Side-chain swaps in a minibinder modelled against UPF0102 protein I6B53_06580

The target is I6B53_06580, a UPF0102 family protein from Actinomycetaceae; the sequence used may represent one domain of it.

Target sequence: MQLSHRKALGRAGEEHAVALLKSAGYEVVQRNWRDGRRGELDIIAETPETTVVVEVRTRIGDLHGTPLESVDERKMRRLRGLAAAWAREHACKTHLRIDVMALTVPSTSRQEAVRQCEAGTVDLDSLGVHLQWIEALQ

Starting binder, 65 residues: MKKLVKRMSFTVKESDSEAEKEIYKQYEEFAKETNSSLEDLEISVRLDKEKGIKKYDVKMTLIPN

Predicted starting complex, target first:
Amino acid sequence: MQLSHRKALGRAGEEHAVALLKSAGYEVVQRNWRDGRRGELDIIAETPETTVVVEVRTRIGDLHGTPLESVDERKMRRLRGLAAAWAREHACKTHLRIDVMALTVPSTSRQEAVRQCEAGTVDLDSLGVHLQWIEALQ
Amino acid sequence: MKKLVKRMSFTVKESDSEAEKEIYKQYEEFAKETNSSLEDLEISVRLDKEKGIKKYDVKMTLIPN
Repeated sequence: MQLSHRKALGRAGEEHAVALLKSAGYEVVQRNWRDGRRGELDIIAETPETTVVVEVRTRIGDLHGTPLESVDERKMRRLRGLAAAWAREHACKTHLRIDVMALTVPSTSRQEAVRQCEAGTVDLDSLGVHLQWIEALQ
Repeated sequence: MKKLVKRMSFTVKESDSEAEKEIYKQYEEFAKETNSSLEDLEISVRLDKEKGIKKYDVKMTLIPN
């Protein structure tokens, strides 16, 4: 799959995640926040009591894998460091939580997913996307 | 007591009979991977007869050991 298709799929995944967070009662306050060259946070959302940093992963593939196999200790350290930096910069007073949202498009939908990426109109629900959302991965 | 939560959402054909077995399997696998005890499993199913599909919403709650 071409780089441009991976980027389109990733953007669709982030939009899907934003919609999921909103329907779960969160307000999305930041997207794609970059801490210099150290990295980027995908989504920051909040309730009155909690601030959540959400790492979004979107792929086409086998539905039997677990998202924990793809989030190793080095990545977790990076996410915690970035979240702490964001919290300091924004004077965050609420409890901070790190979540992972893994969005998997079944391999049987690969051709249609590529077609939608090329058309610039990716609808993950139409592709039969599976969600795995792990709260408080710390 | 600290809890670990995993949510899942997916659709299958209305005629599917394997989804709940797979949900329980993944619940047990996640408990092993996170060294956790099983606490609660909530399964919600919504039928869309027009499209011939059903949507599962699952909430898995565990307690780290």

The site comprises the target's strand H130 to I134, the flanking V129 and E135, the loop L63 to T66, and the helical residues L20 and P67 to E69. The binder's first strand pairs with the target's strand, with backbone hydrogen bonds from V5, R7 and S9 to target E135, W133 and L131, respectively. Binder K6 and F10 lie against target Q132 and H130, while F30 in the binder's first helix meets target I134.

All structures and effects described here are computed predictions, untested by experiment. Each variant is built from and compared with the reference, the best design up to that point. Swaps are always in the binder.

V5R leaves the ranking essentially unchanged. Arginine retains valine's backbone hydrogen bond and contact with target E135, but forms no salt bridge despite the opposite charges. The position apparently tolerates a very different side chain when the backbone pairing survives. The reference keeps valine.

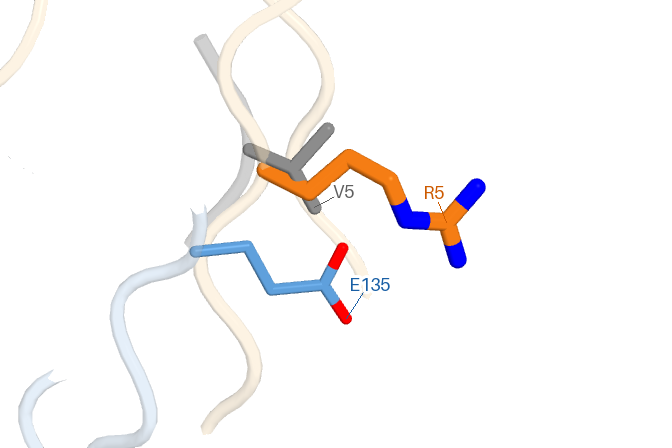
V5R beside target E135, with the old side chain in gray, the new one in orange and target residues in blue. Throughout, dashed lines are the polar contacts of just the one model drawn; the text goes by what most predictions agree on, which may be fewer bonds.

With S9F, the modelled interface improves. Serine touches only target L131, whereas phenylalanine also reaches target L20 and W133 and preserves the backbone bond to L131. Covering this hydrophobic patch with a nonpolar ring probably outweighs the accompanying loss of the salt bridge between binder R7 and target E135. This variant becomes the reference.

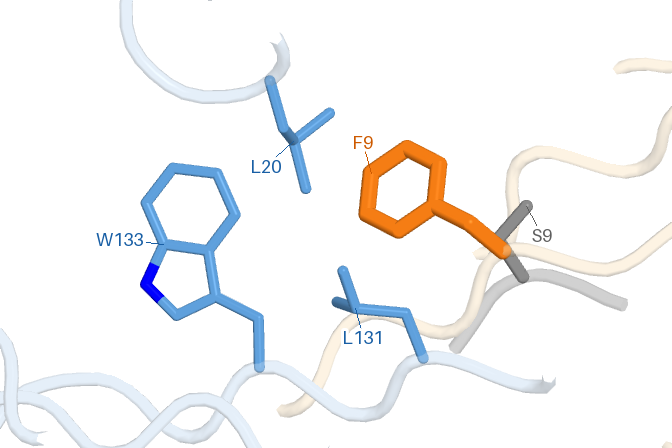
S9F with target L20, L131 and W133.

V5P is predicted to be very harmful. Valine pairs with the backbone of target E135, but the proline variant cannot be placed reliably on the target. Proline lacks an amide hydrogen and restricts the backbone, so it plausibly disrupts the pairing that arginine preserves. The swap is discarded.

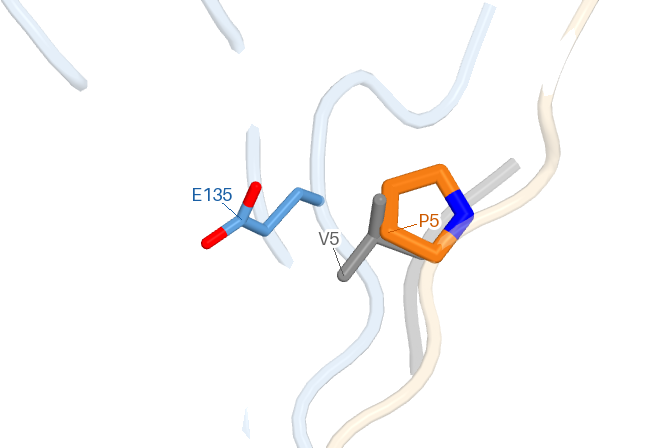
V5P next to target E135.

L4Y+R7I+F9Y+F30Y ranks far worse and is dropped. Binder position 4 trades a marginal approach to target I134 and E135 for contact with target Q138, while I7 and Y30 keep their predecessors' partners. Y9 still meets target L20 and L131 but loses W133. Its hydroxyl may suit the hydrophobic patch poorly, although no single swap can be blamed and the contact changes are modest for so large a decline.

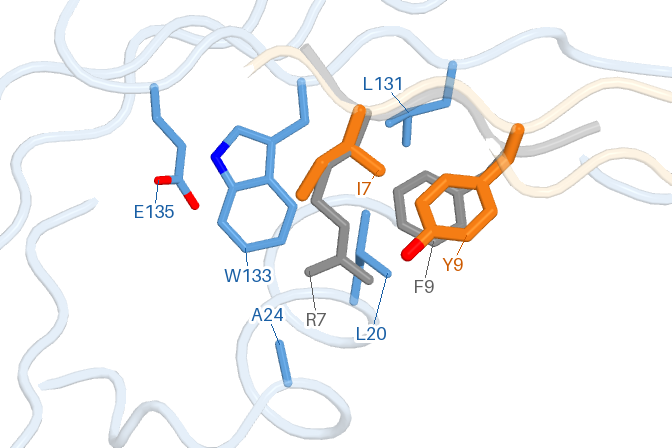
F9Y and R7I with target L20, A24, L131, W133 and E135.

K6M+M8T+L47V is predicted to stabilize the complex and becomes the reference. M6 gives up lysine's hydrogen bond to target Q132 but still lies against Q132 and I134, where an uncharged, flexible side chain may fit more comfortably. T8 touches target H130 as methionine does, and position 47, in the binder's second strand, makes no consistent contact with either residue. Elsewhere, binder E33 gains contact with target G65 and a hydrogen bond to the T66 backbone, while binder R7 loses its packing against target W133. The benefit belongs to the combination.

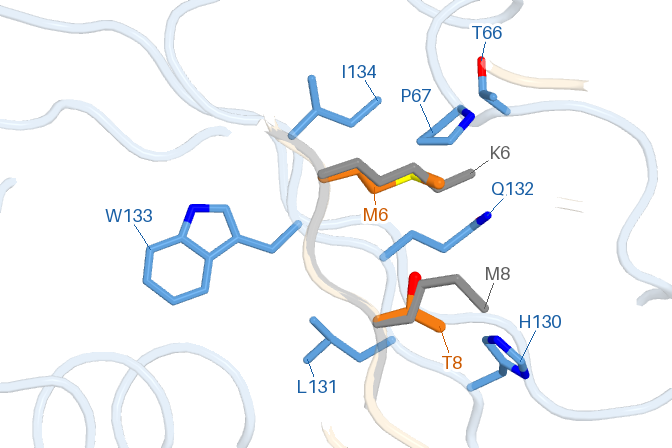
K6M and M8T with target T66, P67 and H130 through I134.

Under V5Y+R7Q+F9Y+E29Q, the modelled interface deteriorates sharply. Y5 keeps valine's interactions, and Q7 adds contact with target W133 and a hydrogen bond to target E135. However, Y9 again loses target W133, Q29 lacks glutamate's hydrogen bond to the target G65 backbone, and binder T8 and E33 slip away from target H130 and G65, respectively. F9Y is a recurring suspect, but each time position 7 changes too. None of these swaps is kept.

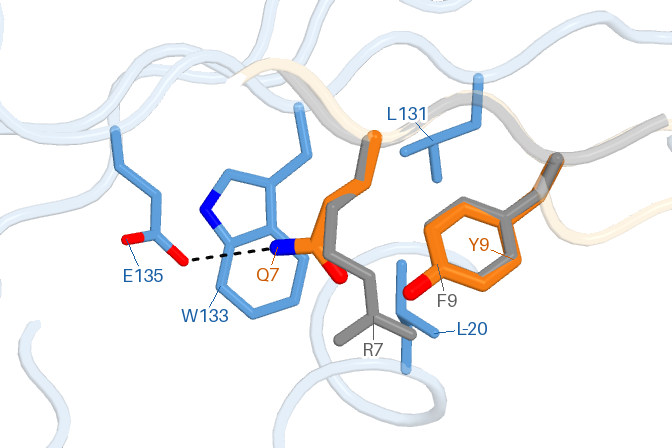
F9Y and R7Q with target L20, L131, W133 and E135.

E29L is predicted to be harmless, with no clear gain. Leucine cannot form glutamate's hydrogen bond to the target G65 backbone and finds no consistent partner, suggesting that this bond is dispensable. Binder R7 regains contact with target W133, while M6 loses target Q132. The reference is unchanged.

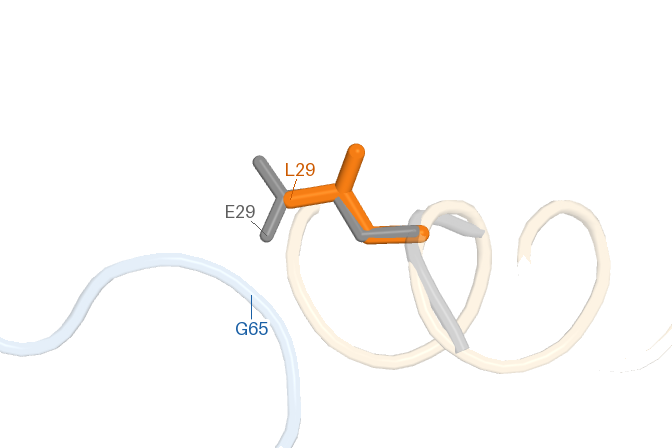
E29L near target G65.

F10N ranks far worse and is rejected. Phenylalanine rests against target H130, whereas the asparagine variant has no dependable bound arrangement. A small polar amide probably cannot replace the broad ring surface at this end of the paired strands.

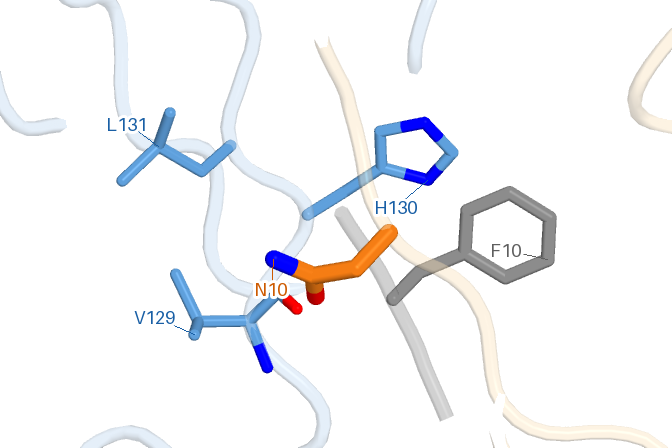
F10N with target V129, H130 and L131, the variant being superposed on the reference's pose.

I53T makes no appreciable difference to the ranking and is not adopted. Neither residue consistently touches the target from this position in the binder's third strand, although binder Q26 picks up a contact with target L63.

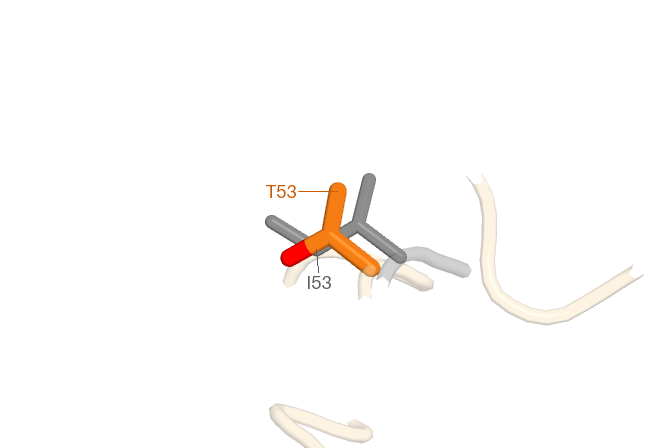
I53T, with no target residue near enough to be drawn.

F30T is predicted to destabilize the complex. In the current reference, the phenylalanine extends from the binder's helix to target T66, which the shorter threonine only grazes. Binder E33 also loses a hydrogen bond to T66, V5 loses its packing against target E135, and T8 shifts from target H130 to Q132. The large ring may help seat the helix against the target's loop, and it is retained.

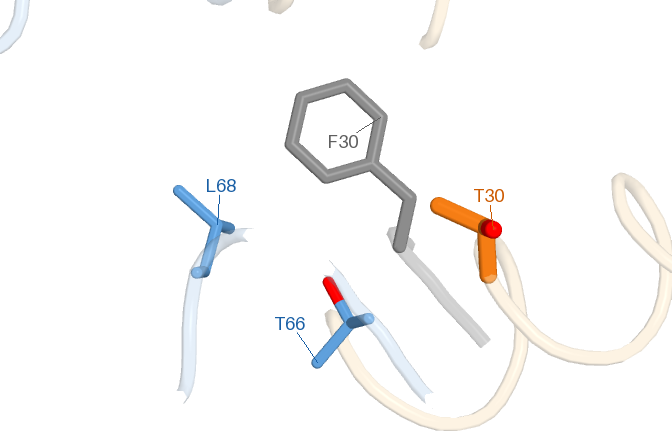
F30T with target T66 and L68.

V5I+E29L+R46K+M60I ranks better and becomes the reference. I5 preserves valine's interactions with target E135, and L29 exchanges the hydrogen bond to target G65 for packing against H64 and G65. Binder positions 46 and 60, in the second and third strands, stay clear of the target. Binder R7 recovers contact with target W133, and T8 replaces its packing against target H130 with hydrogen bonds to H130 and the L131 backbone. Since E29L alone is neutral, the gain presumably involves the other swaps, alone or together with it.

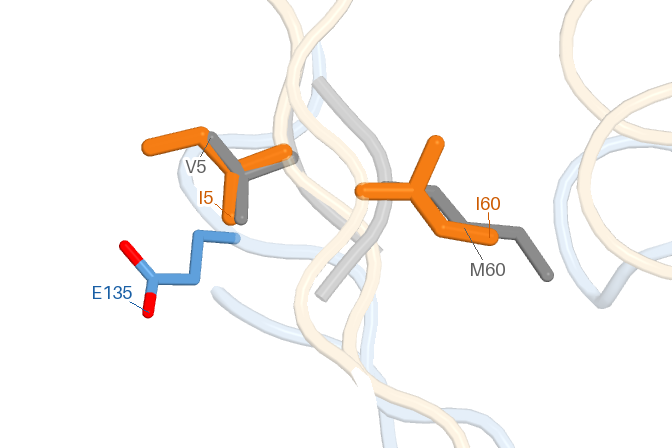
V5I and M60I, with target E135.

R7H+F10Y+E22W+E33F is predicted to be strongly destabilizing and is set aside. H7 keeps its hold on target W133 and adds a hydrogen bond to E135, Y10 stays against target H130, and W22 moves from H130 to target L63 and H64. F33 reaches target L68 and removes a like-charge encounter with target E69, but forfeits glutamate's hydrogen bonds to T66. Binder T8 loses its hydrogen bonds as well, and M6 loses target T66. The added aromatic contacts apparently fail to compensate, though the cause is not isolated.

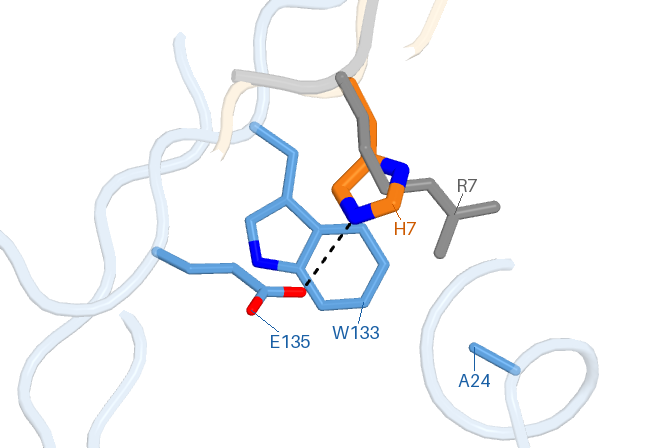
R7H with target A24, W133 and E135.

T8Y is predicted to be helpful. Tyrosine gives up threonine's hydrogen bond to the target L131 backbone but still hydrogen-bonds to H130, and its ring lies against target L63, H130 and Q132. A large side chain with a polar tip seems well suited to bridging the target's strand and loop. Binder Q26 moves from target H130 to L63, while M6 and F9 lose target T66 and W133, respectively, so F9's contact with W133 appears not to be essential. This variant is the new reference.

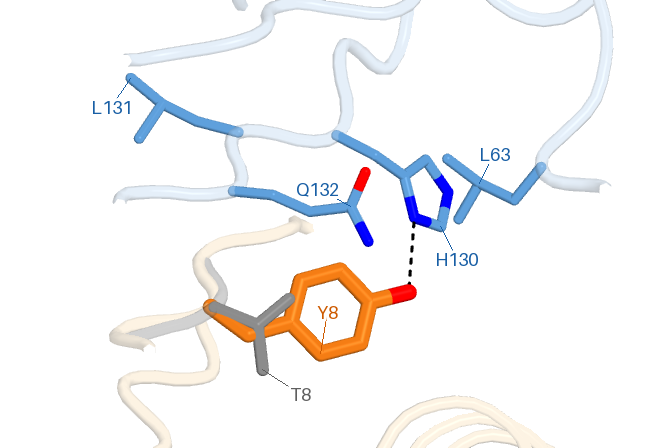
T8Y with target L63, H130, L131 and Q132.

The modelled interface deteriorates greatly with R7Q+F10Y+K25G, and the binder shifts on the target. Q7 loses the backbone pairing and packing with target W133, Y10 leaves target H130, and binder I5 no longer lies against target E135. G25 removes a faint contact with target L63 and may loosen the binder's helix, as glycine often does. Q7 and Y10 each keep those partners in earlier variants, so the displacement may reflect the combination. It is not carried forward.

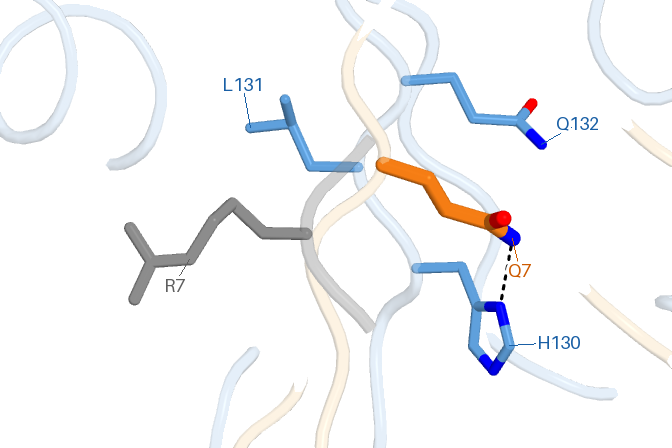
R7Q with target H130, L131 and Q132, the reference binder being superposed on the variant's pose.

E33H ranks level with the reference, which stays in place. Histidine loses glutamate's hydrogen bonds to target T66, but touches T66, L68 and E69 without the like-charge repulsion from E69. These effects may cancel, so the hydrogen bonds do not appear indispensable. Binder Q26 exchanges packing against target L63 for a hydrogen bond to its backbone, while Y8 and F30 lose target L63 and T66, respectively.

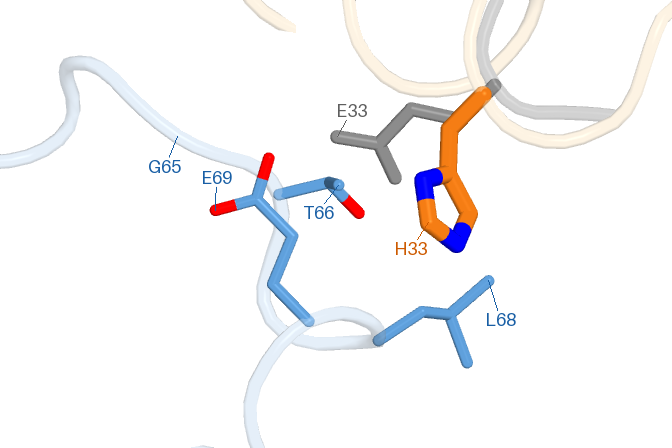
E33H with target G65, T66, L68 and E69.

R7F+F10M+E22Q+E33P is predicted to do substantial harm and is discarded. F7 retains the interactions with target W133 and adds E135, M10 still touches target H130, and position 22 remains peripheral. P33 loses all of glutamate's contacts with target T66 and E69 and may distort the binder's helix. A new salt bridge between binder K55 and target D125 does not rescue the variant. Proline is a plausible cause, but the replacement of R7 or F10 could also contribute.

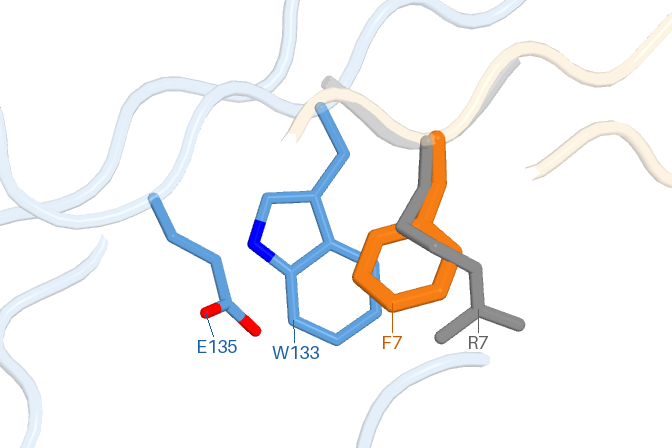
R7F with target W133 and E135.

I5P+M6L+F9E+E33N ranks much worse and is not kept. P5 loses the backbone bond to target E135, and L6 only brushes target Q132 and I134. E9 keeps its backbone bond but gives up packing against target L20 and L131, bringing a charge to a hydrophobic patch. N33 loses the hydrogen bonds to target T66, and binder Y8, Q26 and F30 lose contacts with the target's loop, although E22 gains contacts with target H64 and H130. Given the earlier V5P result, proline alone could account for the decline.

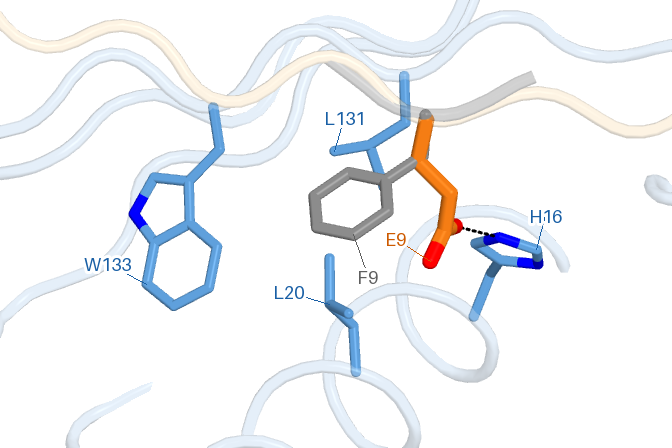
F9E with target H16, L20, L131 and W133.

Q26M is predicted to be neutral. From the binder's helix, methionine keeps glutamine's contact with target L63 and replaces its hydrogen bond to target Q132 with packing, suggesting that either chemistry serves. Binder M6 and L29 gain target T66 and H64, respectively, while Y8 loses target Q132. Glutamine remains in the reference.

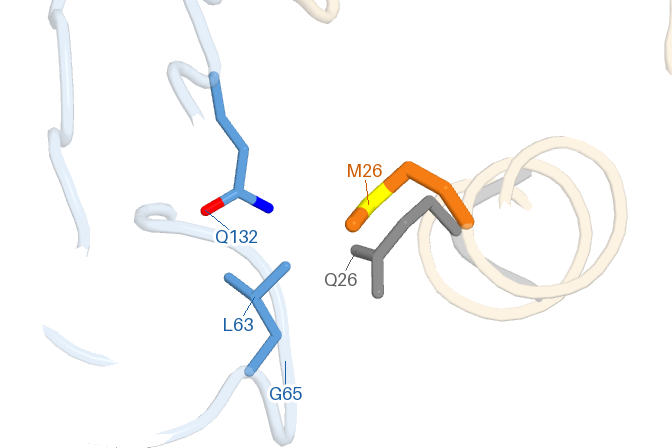
Q26M with target L63, G65 and Q132.

The best design overall is the reference established by T8Y. Relative to the start it carries V5I+K6M+M8Y+S9F+E29L+R46K+L47V+M60I, ranks far better, and has a confidently predicted interface.

Final sequence: MKKLIMRYFFTVKESDSEAEKEIYKQYELFAKETNSSLEDLEISVKVDKEKGIKKYDVKITLIPN

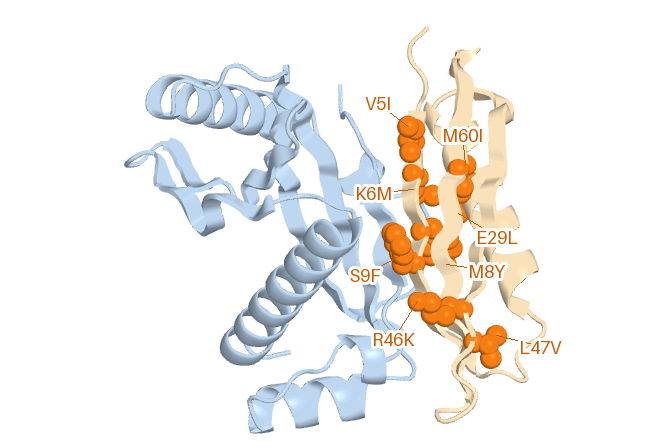
The whole final complex, with the target in pale blue, the binder in pale orange and side chains that differ from the start as orange spheres.

The predictions favor a binder strand that pairs through positions 5, 7 and 9 with the backbone of target E135, W133 and L131, and carries a run of large side chains. The clearest preferences are phenylalanine at 9 over target L20 and L131, tyrosine at 8 across target L63, H130 and Q132, and phenylalanine at 10 against target H130. Position 5 accepts valine, isoleucine or arginine. Methionine at 6 fits against target Q132 and I134, though its benefit is not isolated. Arginine is the cautious choice at 7, because every variant replacing it ranks far worse, always in company with other swaps.

On the binder's helix, the predictions favor a bulky phenylalanine at 30, contacting target T66, L68 and I134, with glutamine or methionine at 26 and glutamate or histidine at 33. They argue against proline at 5, asparagine at 10 and threonine at 30. On weaker evidence from combined swaps, they also disfavor a hydroxyl-bearing ring or a negative charge at 9, and glycine or proline in the helix.